Side-chain swaps in a nanobody against a Clostridioides difficile protein

The target is a DUF4116 domain-containing protein from Clostridioides difficile, possibly just one domain of it.

Target sequence: MKWDEVNFTKEQINNLYLEAVKQNGLALRYVKKQTEEICLESVRNNGLALEYIKEQTPKLCLEAVRQNGLALNYSQYKTEEICLEAVKQNGLALRYVKKQTDEICLEAVKQNPQALEFVY

Starting nanobody, numbered sequentially rather than by an antibody scheme: QVQLQESGGGLVQAGGSLRLSCAASGSVFNIKFMGWYRQAPGKQREFVAISIGTLYYEAGSVKGRFTISRDNAKNTVYLQMNSLEPEDTAVYYCNVKLRGRSYWGQGTQVTVSA

All structures and binding effects here are computed, not measured.

Take glycine in place of Leu55 and threonine in place of Tyr56, in the nanobody's CDR2. Leu55 rests against target Asp102, Glu103 and Leu106, while Tyr56 has no steady contact. Is this variant predicted to bind more strongly or more weakly than the start? More strongly, and it becomes the best design so far. Both new residues only graze Leu106, and the binder's Tyr57 and Lys97 each lose a contact, so the contacts explain little, and neither swap can claim the credit alone.

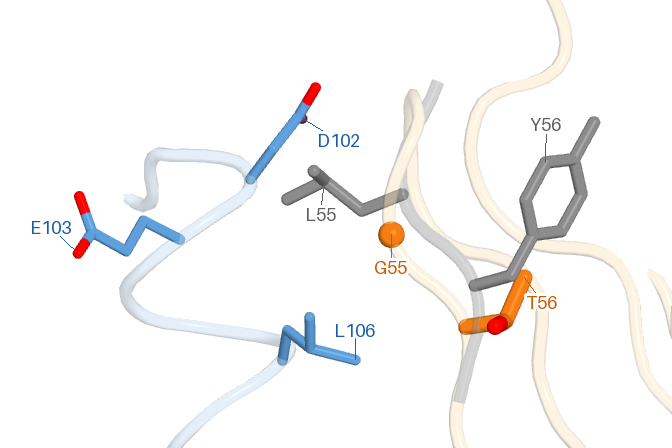
Glycine at 55 and threonine at 56 near target Asp102, Glu103 and Leu106, with old side chains gray, new ones orange and target residues blue. Here and below, any dashes link polar atoms that lie close in one sampled model; only those that persist from model to model count as bonds in the text.

Tyr57, also in CDR2, lies against target Lys110. What is aspartate in its place likely to do to binding? Likely diminish it greatly. The model cannot place this variant with confidence. An acid might seem a natural partner for lysine, but the ring's broad surface probably matters more.

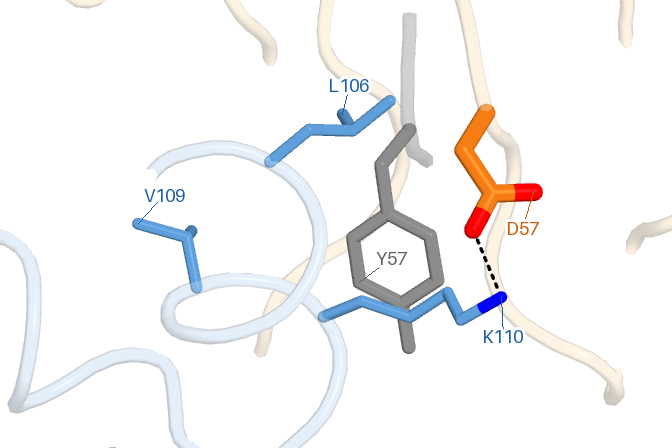
Aspartate in place of Tyr57, with target Leu106, Val109 and Lys110.

Phe33 in CDR1 touches target Cys105 and Val119, and Ile52 in CDR2 touches Asp102, Cys105 and Leu106. Does leucine in place of both help or hurt? Neither, by prediction, so the pair is not kept. Leu52 has the same partners as isoleucine, and Leu33 meets Leu116 and Val119. One set of nonpolar contacts seems to stand in for another.

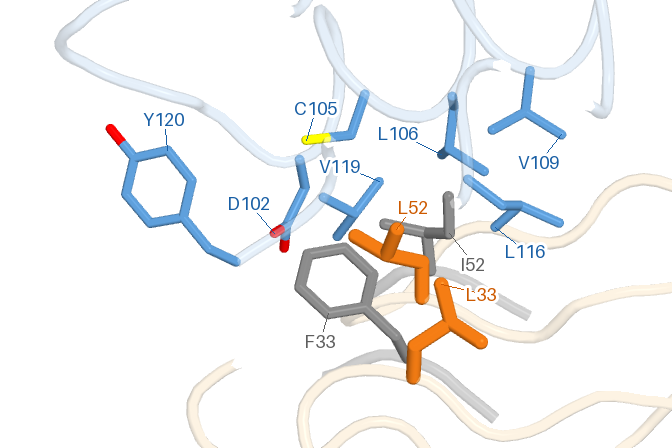
Leucines at 33 and 52, with target Asp102, Cys105, Leu106, Leu116 and Val119.

What is the verdict on tyrosine in place of Ile52, the residue set against target Asp102, Cys105 and Leu106? Unfavorable, with weaker predicted binding. The ring reaches Val119 but gives up Leu106, and the binder's Ile50 shifts from Leu116 to Val109. Tyrosine may be too bulky to sit where isoleucine does.

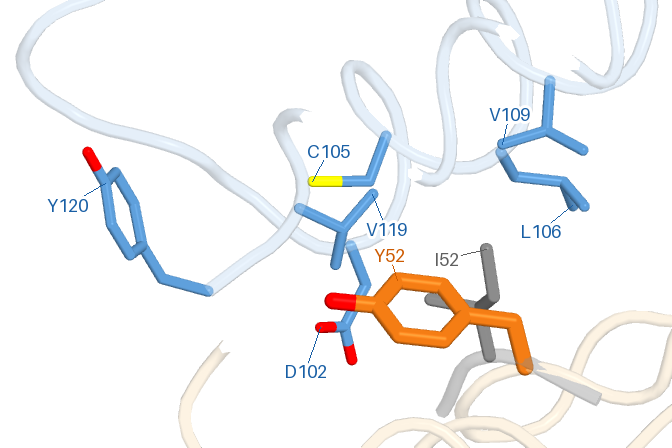
Tyrosine in place of Ile52, with target Asp102, Cys105, Leu106 and Val119.

Ile50 in CDR2 leans on target Leu116. With tryptophan in its place, would you expect a stronger or weaker binder? Weaker, the model says. Tryptophan adds Val109 and Pro113 to that contact, but the binder's Lys32 loses its salt bridge to Asp102, and Lys97 leaves Val119. The large ring plausibly gains local contact by disturbing the fit elsewhere.

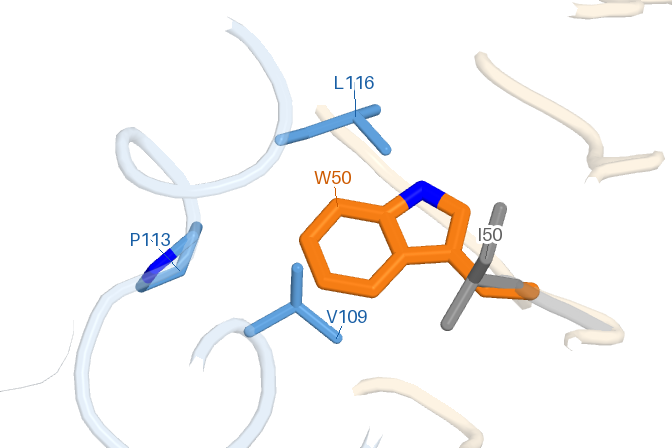
Tryptophan in place of Ile50, with target Val109, Pro113 and Leu116.

Now put proline in place of Ile52, which meets target Asp102, Cys105 and Leu106, and methionine in place of Tyr57, which meets Lys110. How does this compare with the best design so far? It is predicted to fall far short, and no reliable bound arrangement emerges. Proline constrains the backbone and methionine removes a ring, and either could be responsible.

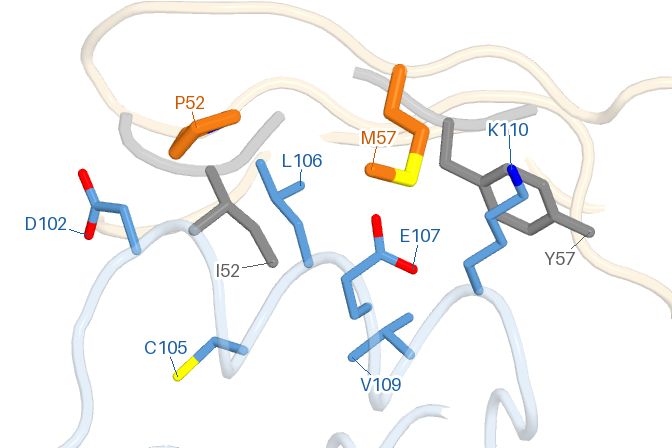
Proline at 52 and methionine at 57, with target Asp102, Cys105, Leu106 and Lys110.

Lys32 in CDR1 forms a salt bridge with target Asp102. Does arginine in its place make a stronger or weaker binder? A stronger one in the model, and the swap is carried forward. Arginine keeps the bridge and adds a hydrogen bond to the backbone of target Gln100. Its broad guanidinium group can serve several partners at once, which probably explains the gain.

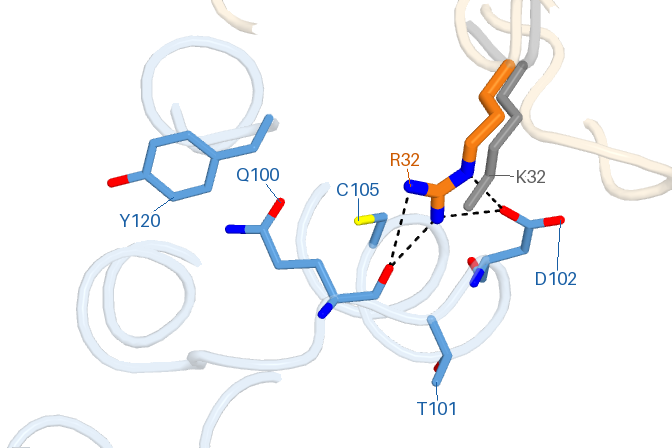
Arginine in place of Lys32, with target Gln100, Thr101 and Asp102.

What is tryptophan in place of Tyr57, the ring against target Lys110, likely to do to binding? Likely reduce it sharply. Tryptophan still touches Lys110, but contacts rearrange elsewhere, with the binder's Phe33 leaving Cys105 and Val119, and its Phe47 leaving Leu116. Being aromatic is apparently not enough, and tyrosine's size or hydroxyl may matter.

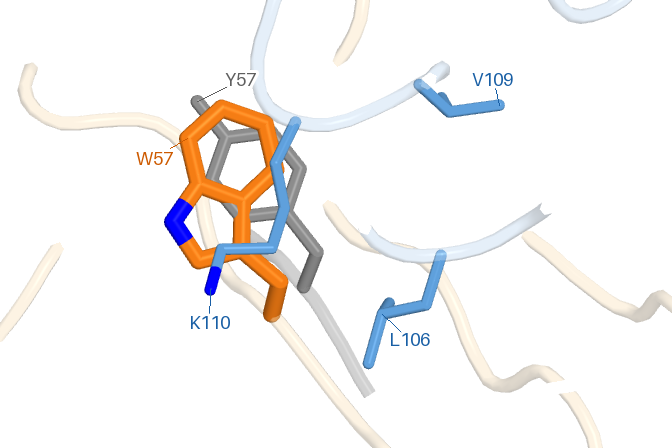
Tryptophan in place of Tyr57, with target Leu106, Val109 and Lys110.

Phe33 sits against target Cys105 and Val119. Does alanine in its place help or hurt? It helps predicted binding, and this becomes the best design so far. Alanine makes no lasting contact, but the neighboring Arg32 now lies against target Val119 and Tyr120 and hydrogen-bonds to the Tyr120 backbone. Removing the ring seems to give the arginine room to settle in.

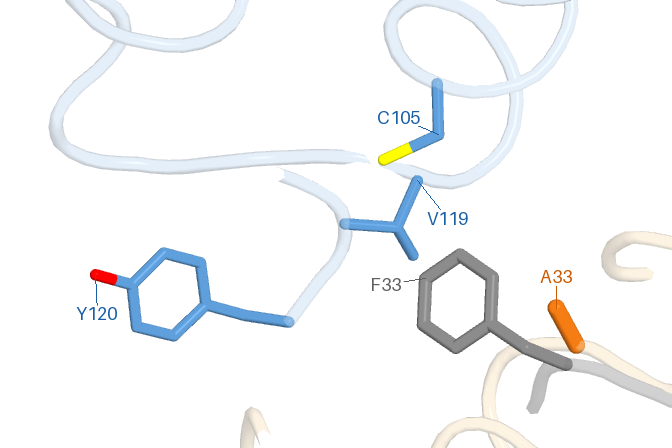
Alanine in place of Phe33, with target Cys105, Val119 and Tyr120.

Consider valine in place of Ile52, which touches target Asp102, Cys105 and Leu106, with leucine in place of Tyr57, which touches Lys110. What is the verdict? Very unfavorable for predicted binding. The shorter valine misses Cys105, while leucine keeps Lys110 and picks up Val109, which the binder's Phe47 loses. The swaps cannot be separated, though the result fits the earlier costs of replacing Tyr57.

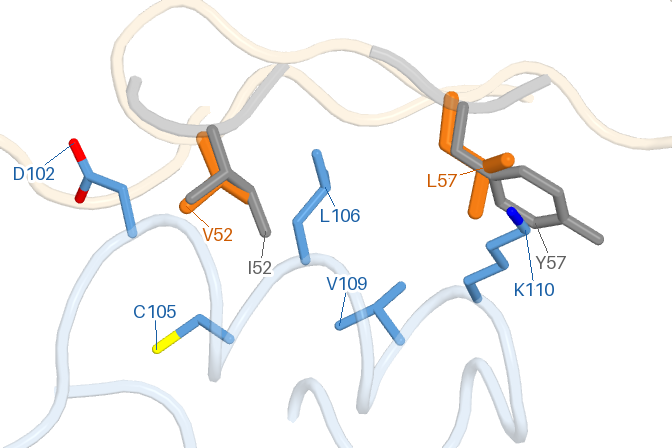
Valine at 52 and leucine at 57, with target Cys105, Leu106, Val109 and Lys110.

Arg32 now bridges to target Asp102, bonds to the backbones of Gln100 and Tyr120, and also lies along Thr101 and Val119. Thr56 just brushes Leu106 and Lys110. With asparagine in place of Arg32 and tyrosine in place of Thr56, would you expect stronger or weaker binding? Much weaker, by prediction. Asparagine retains only the Tyr120 bond, and tyrosine hardly reaches Leu106. Losing arginine's charge and reach is the likelier cause, though it is not isolated.

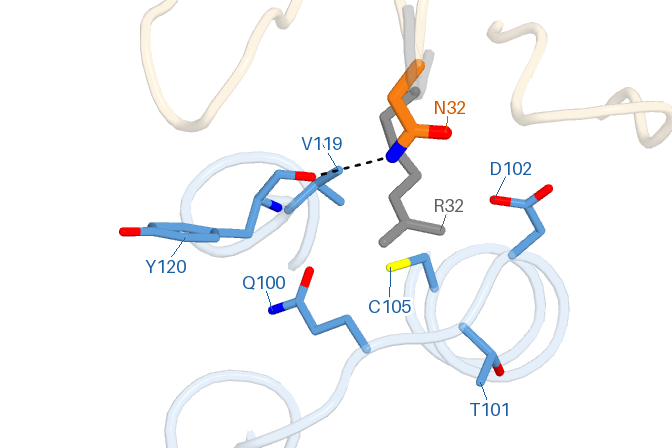
Asparagine in place of Arg32, with target Gln100, Asp102, Val119 and Tyr120.

How does serine in place of Thr56, with its light touch on target Leu106 and Lys110, compare with the best design so far? It probably matches it, and threonine stays. Serine only skims Leu106, suggesting that threonine's extra methyl group contributes little.

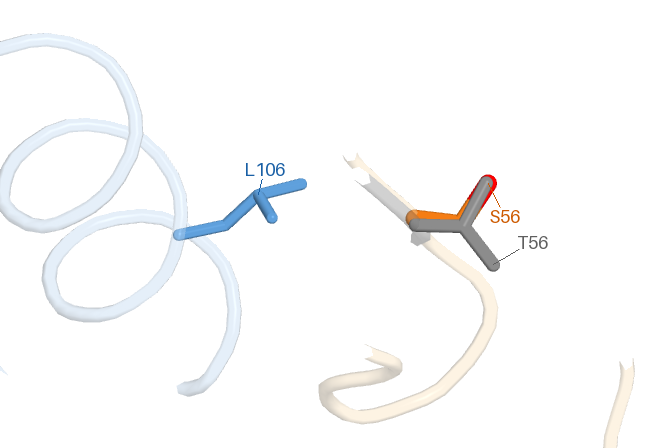
Serine in place of Thr56, with target Leu106.

Arg99 in CDR3 makes glancing contact with target Tyr120. Does glutamate in its place give a stronger or weaker binder? Neither; predicted binding is about equal, and arginine stays. Glutamate touches Tyr120 just as lightly, so charge seems unimportant at this edge of the interface.

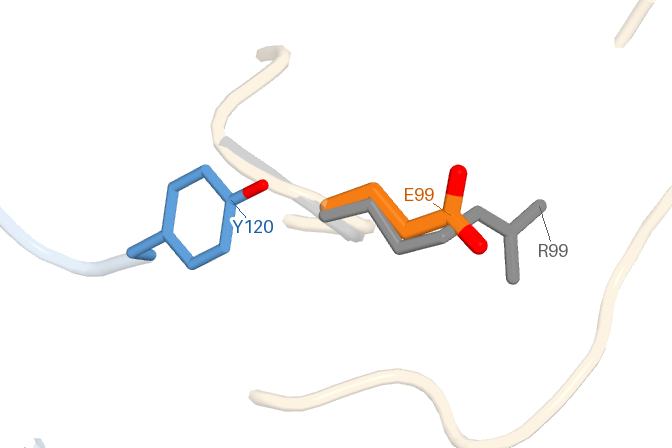
Glutamate in place of Arg99, with target Tyr120.

Ile50 rests on target Leu116, and Gly53 in CDR2 scarcely meets Asp102. What are phenylalanine in place of Ile50 and proline in place of Gly53 likely to do to binding? Likely weaken it greatly. Phenylalanine adds Leu106 and Val109, proline stays marginal, and the binder's Thr54 gains a hydrogen bond to Asp102, but Ile52 loses Cys105. Crowding from the ring or a stiffened loop could each be to blame.

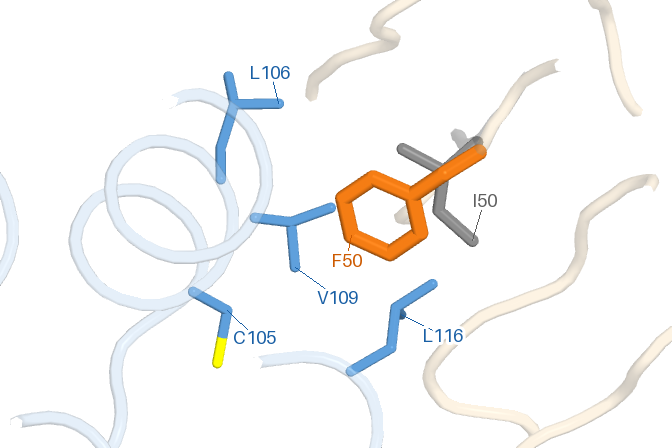
Phenylalanine in place of Ile50, with target Leu106, Val109 and Leu116.

Gly55 is only just in contact with target Leu106, and Tyr57 lies on Lys110. Does leucine in place of Gly55, with aspartate in place of Tyr57, help or hurt? It hurts badly in the prediction. Leucine regains Asp102, Glu103 and Leu106, and aspartate touches Lys110, but the binder's Arg32 leaves Val119 and its Ile50 trades Leu116 for Val109. Aspartate was very costly alone, so it may account for this too.

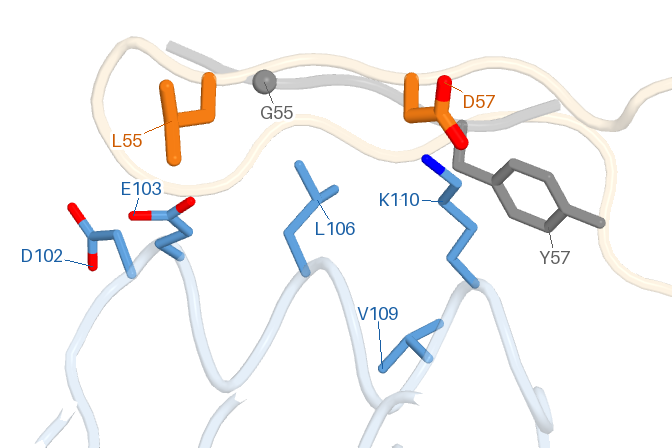
Leucine at 55 and aspartate at 57, with target Asp102, Glu103, Leu106 and Lys110.

Ile52 still contacts target Asp102, Cys105 and Leu106. What is the verdict on tyrosine in its place, now that the binder carries Arg32 and Ala33? Strongly unfavorable for predicted binding. This time the model finds no convincing way to seat the nanobody. The space freed at 33 apparently does not accommodate a ring at 52.

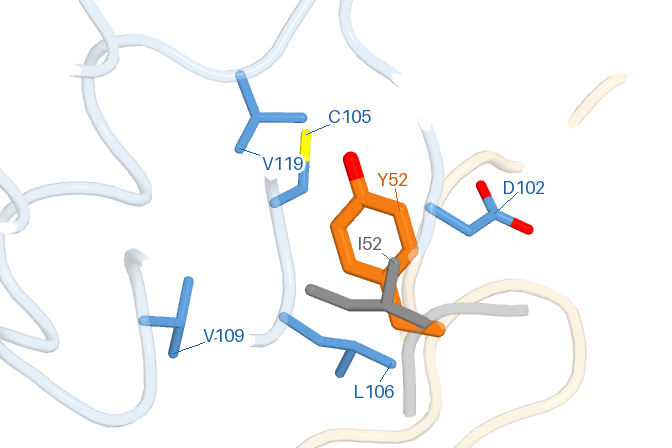
Tyrosine in place of Ile52, with target Asp102, Cys105, Leu106 and Val119.

Lys97 in CDR3 hydrogen-bonds to the backbone of target Leu116 and lies against Val119. With phenylalanine in its place, would you expect a stronger or weaker binder? Weaker, as modelled. The ring meets Leu116 but loses both the bond and Val119. Lysine probably suits this spot because it pairs a nonpolar stem with a hydrogen-bonding tip.

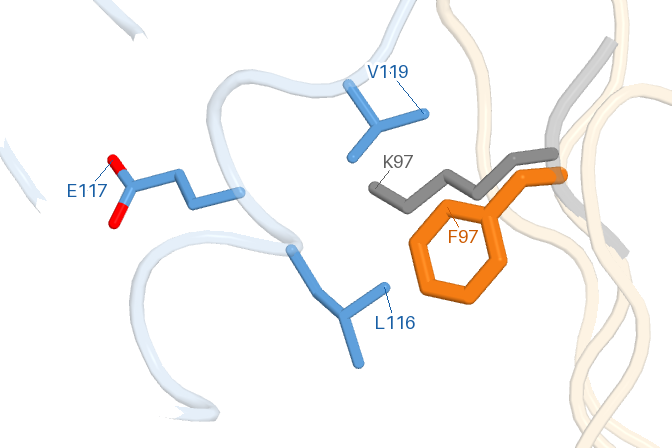
Phenylalanine in place of Lys97, with target Leu116, Glu117 and Val119.

How does glutamate in place of Gly53, at the fringe of target Asp102, compare with the best design so far? It is predicted to do far worse. The swap brings two negative charges together, and although the binder's Thr54 gains hydrogen bonds to Asp102, its Lys97 loses Val119. Repulsion is a likely cause, perhaps along with the loss of glycine's flexibility.

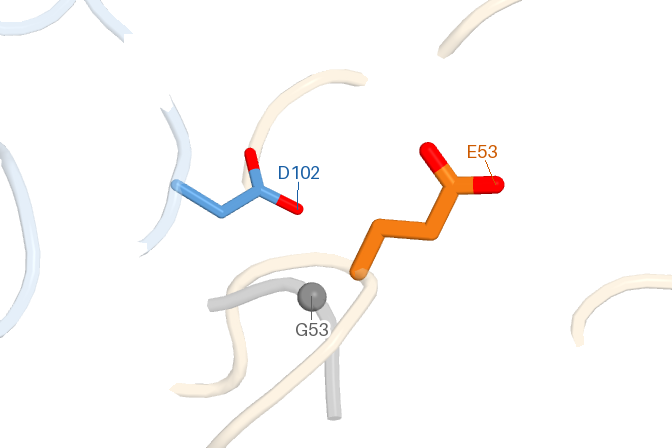
Glutamate in place of Gly53, with target Asp102.

Arg99 only grazes target Tyr120. Does glycine in its place make a stronger or weaker binder? Neither; the prediction is essentially unchanged, and the swap is not kept. Glycine has the same faint contact, which suggests, as glutamate did, that this side chain adds little.

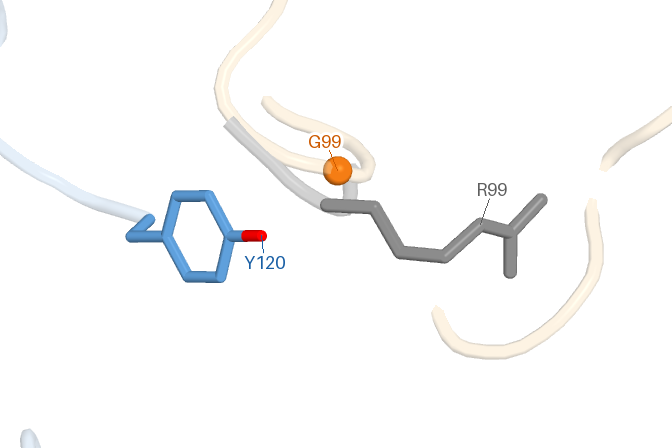
Glycine in place of Arg99, with target Tyr120.

The best design overall carries Arg32, Ala33, Gly55 and Thr56. It is predicted to bind far better than the start, with moderate confidence in the modelled interface.

Its sequence: QVQLQESGGGLVQAGGSLRLSCAASGSVFNIRAMGWYRQAPGKQREFVAISIGTGTYEAGSVKGRFTISRDNAKNTVYLQMNSLEPEDTAVYYCNVKLRGRSYWGQGTQVTVSA

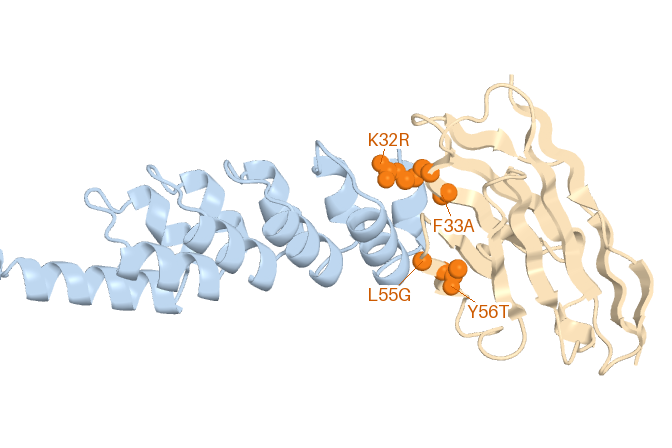
The final complex, with the target pale blue, the binder pale orange and side chains that differ from the start as orange spheres.

So what does this target want from a binder? The predictions favor arginine at 32, pairing with target Asp102 and bonding to the Gln100 and Tyr120 backbones, with a small neighbor at 33. They favor medium aliphatic side chains at 50 and 52, against target Leu116 and the Cys105 and Leu106 patch, along with tyrosine at 57 on Lys110 and lysine at 97 bonding to the Leu116 backbone. The binder's framework residues Tyr37 and Phe47 cover Leu116, with Phe47 also reaching Val109 and Pro113, though neither was varied. Glycine at 55 and threonine at 56 are favored as a pair, while 56 also accepts serine and 99 seems indifferent.

The predictions argue against large rings at 50, 52 or 97, against replacing Tyr57, and against an acid at 53 beside target Asp102. Proline at 52 or 53 is suspect, but appears only alongside other swaps. Extra contact at one position is no assurance of better predicted binding when the rest of the interface shifts to allow it.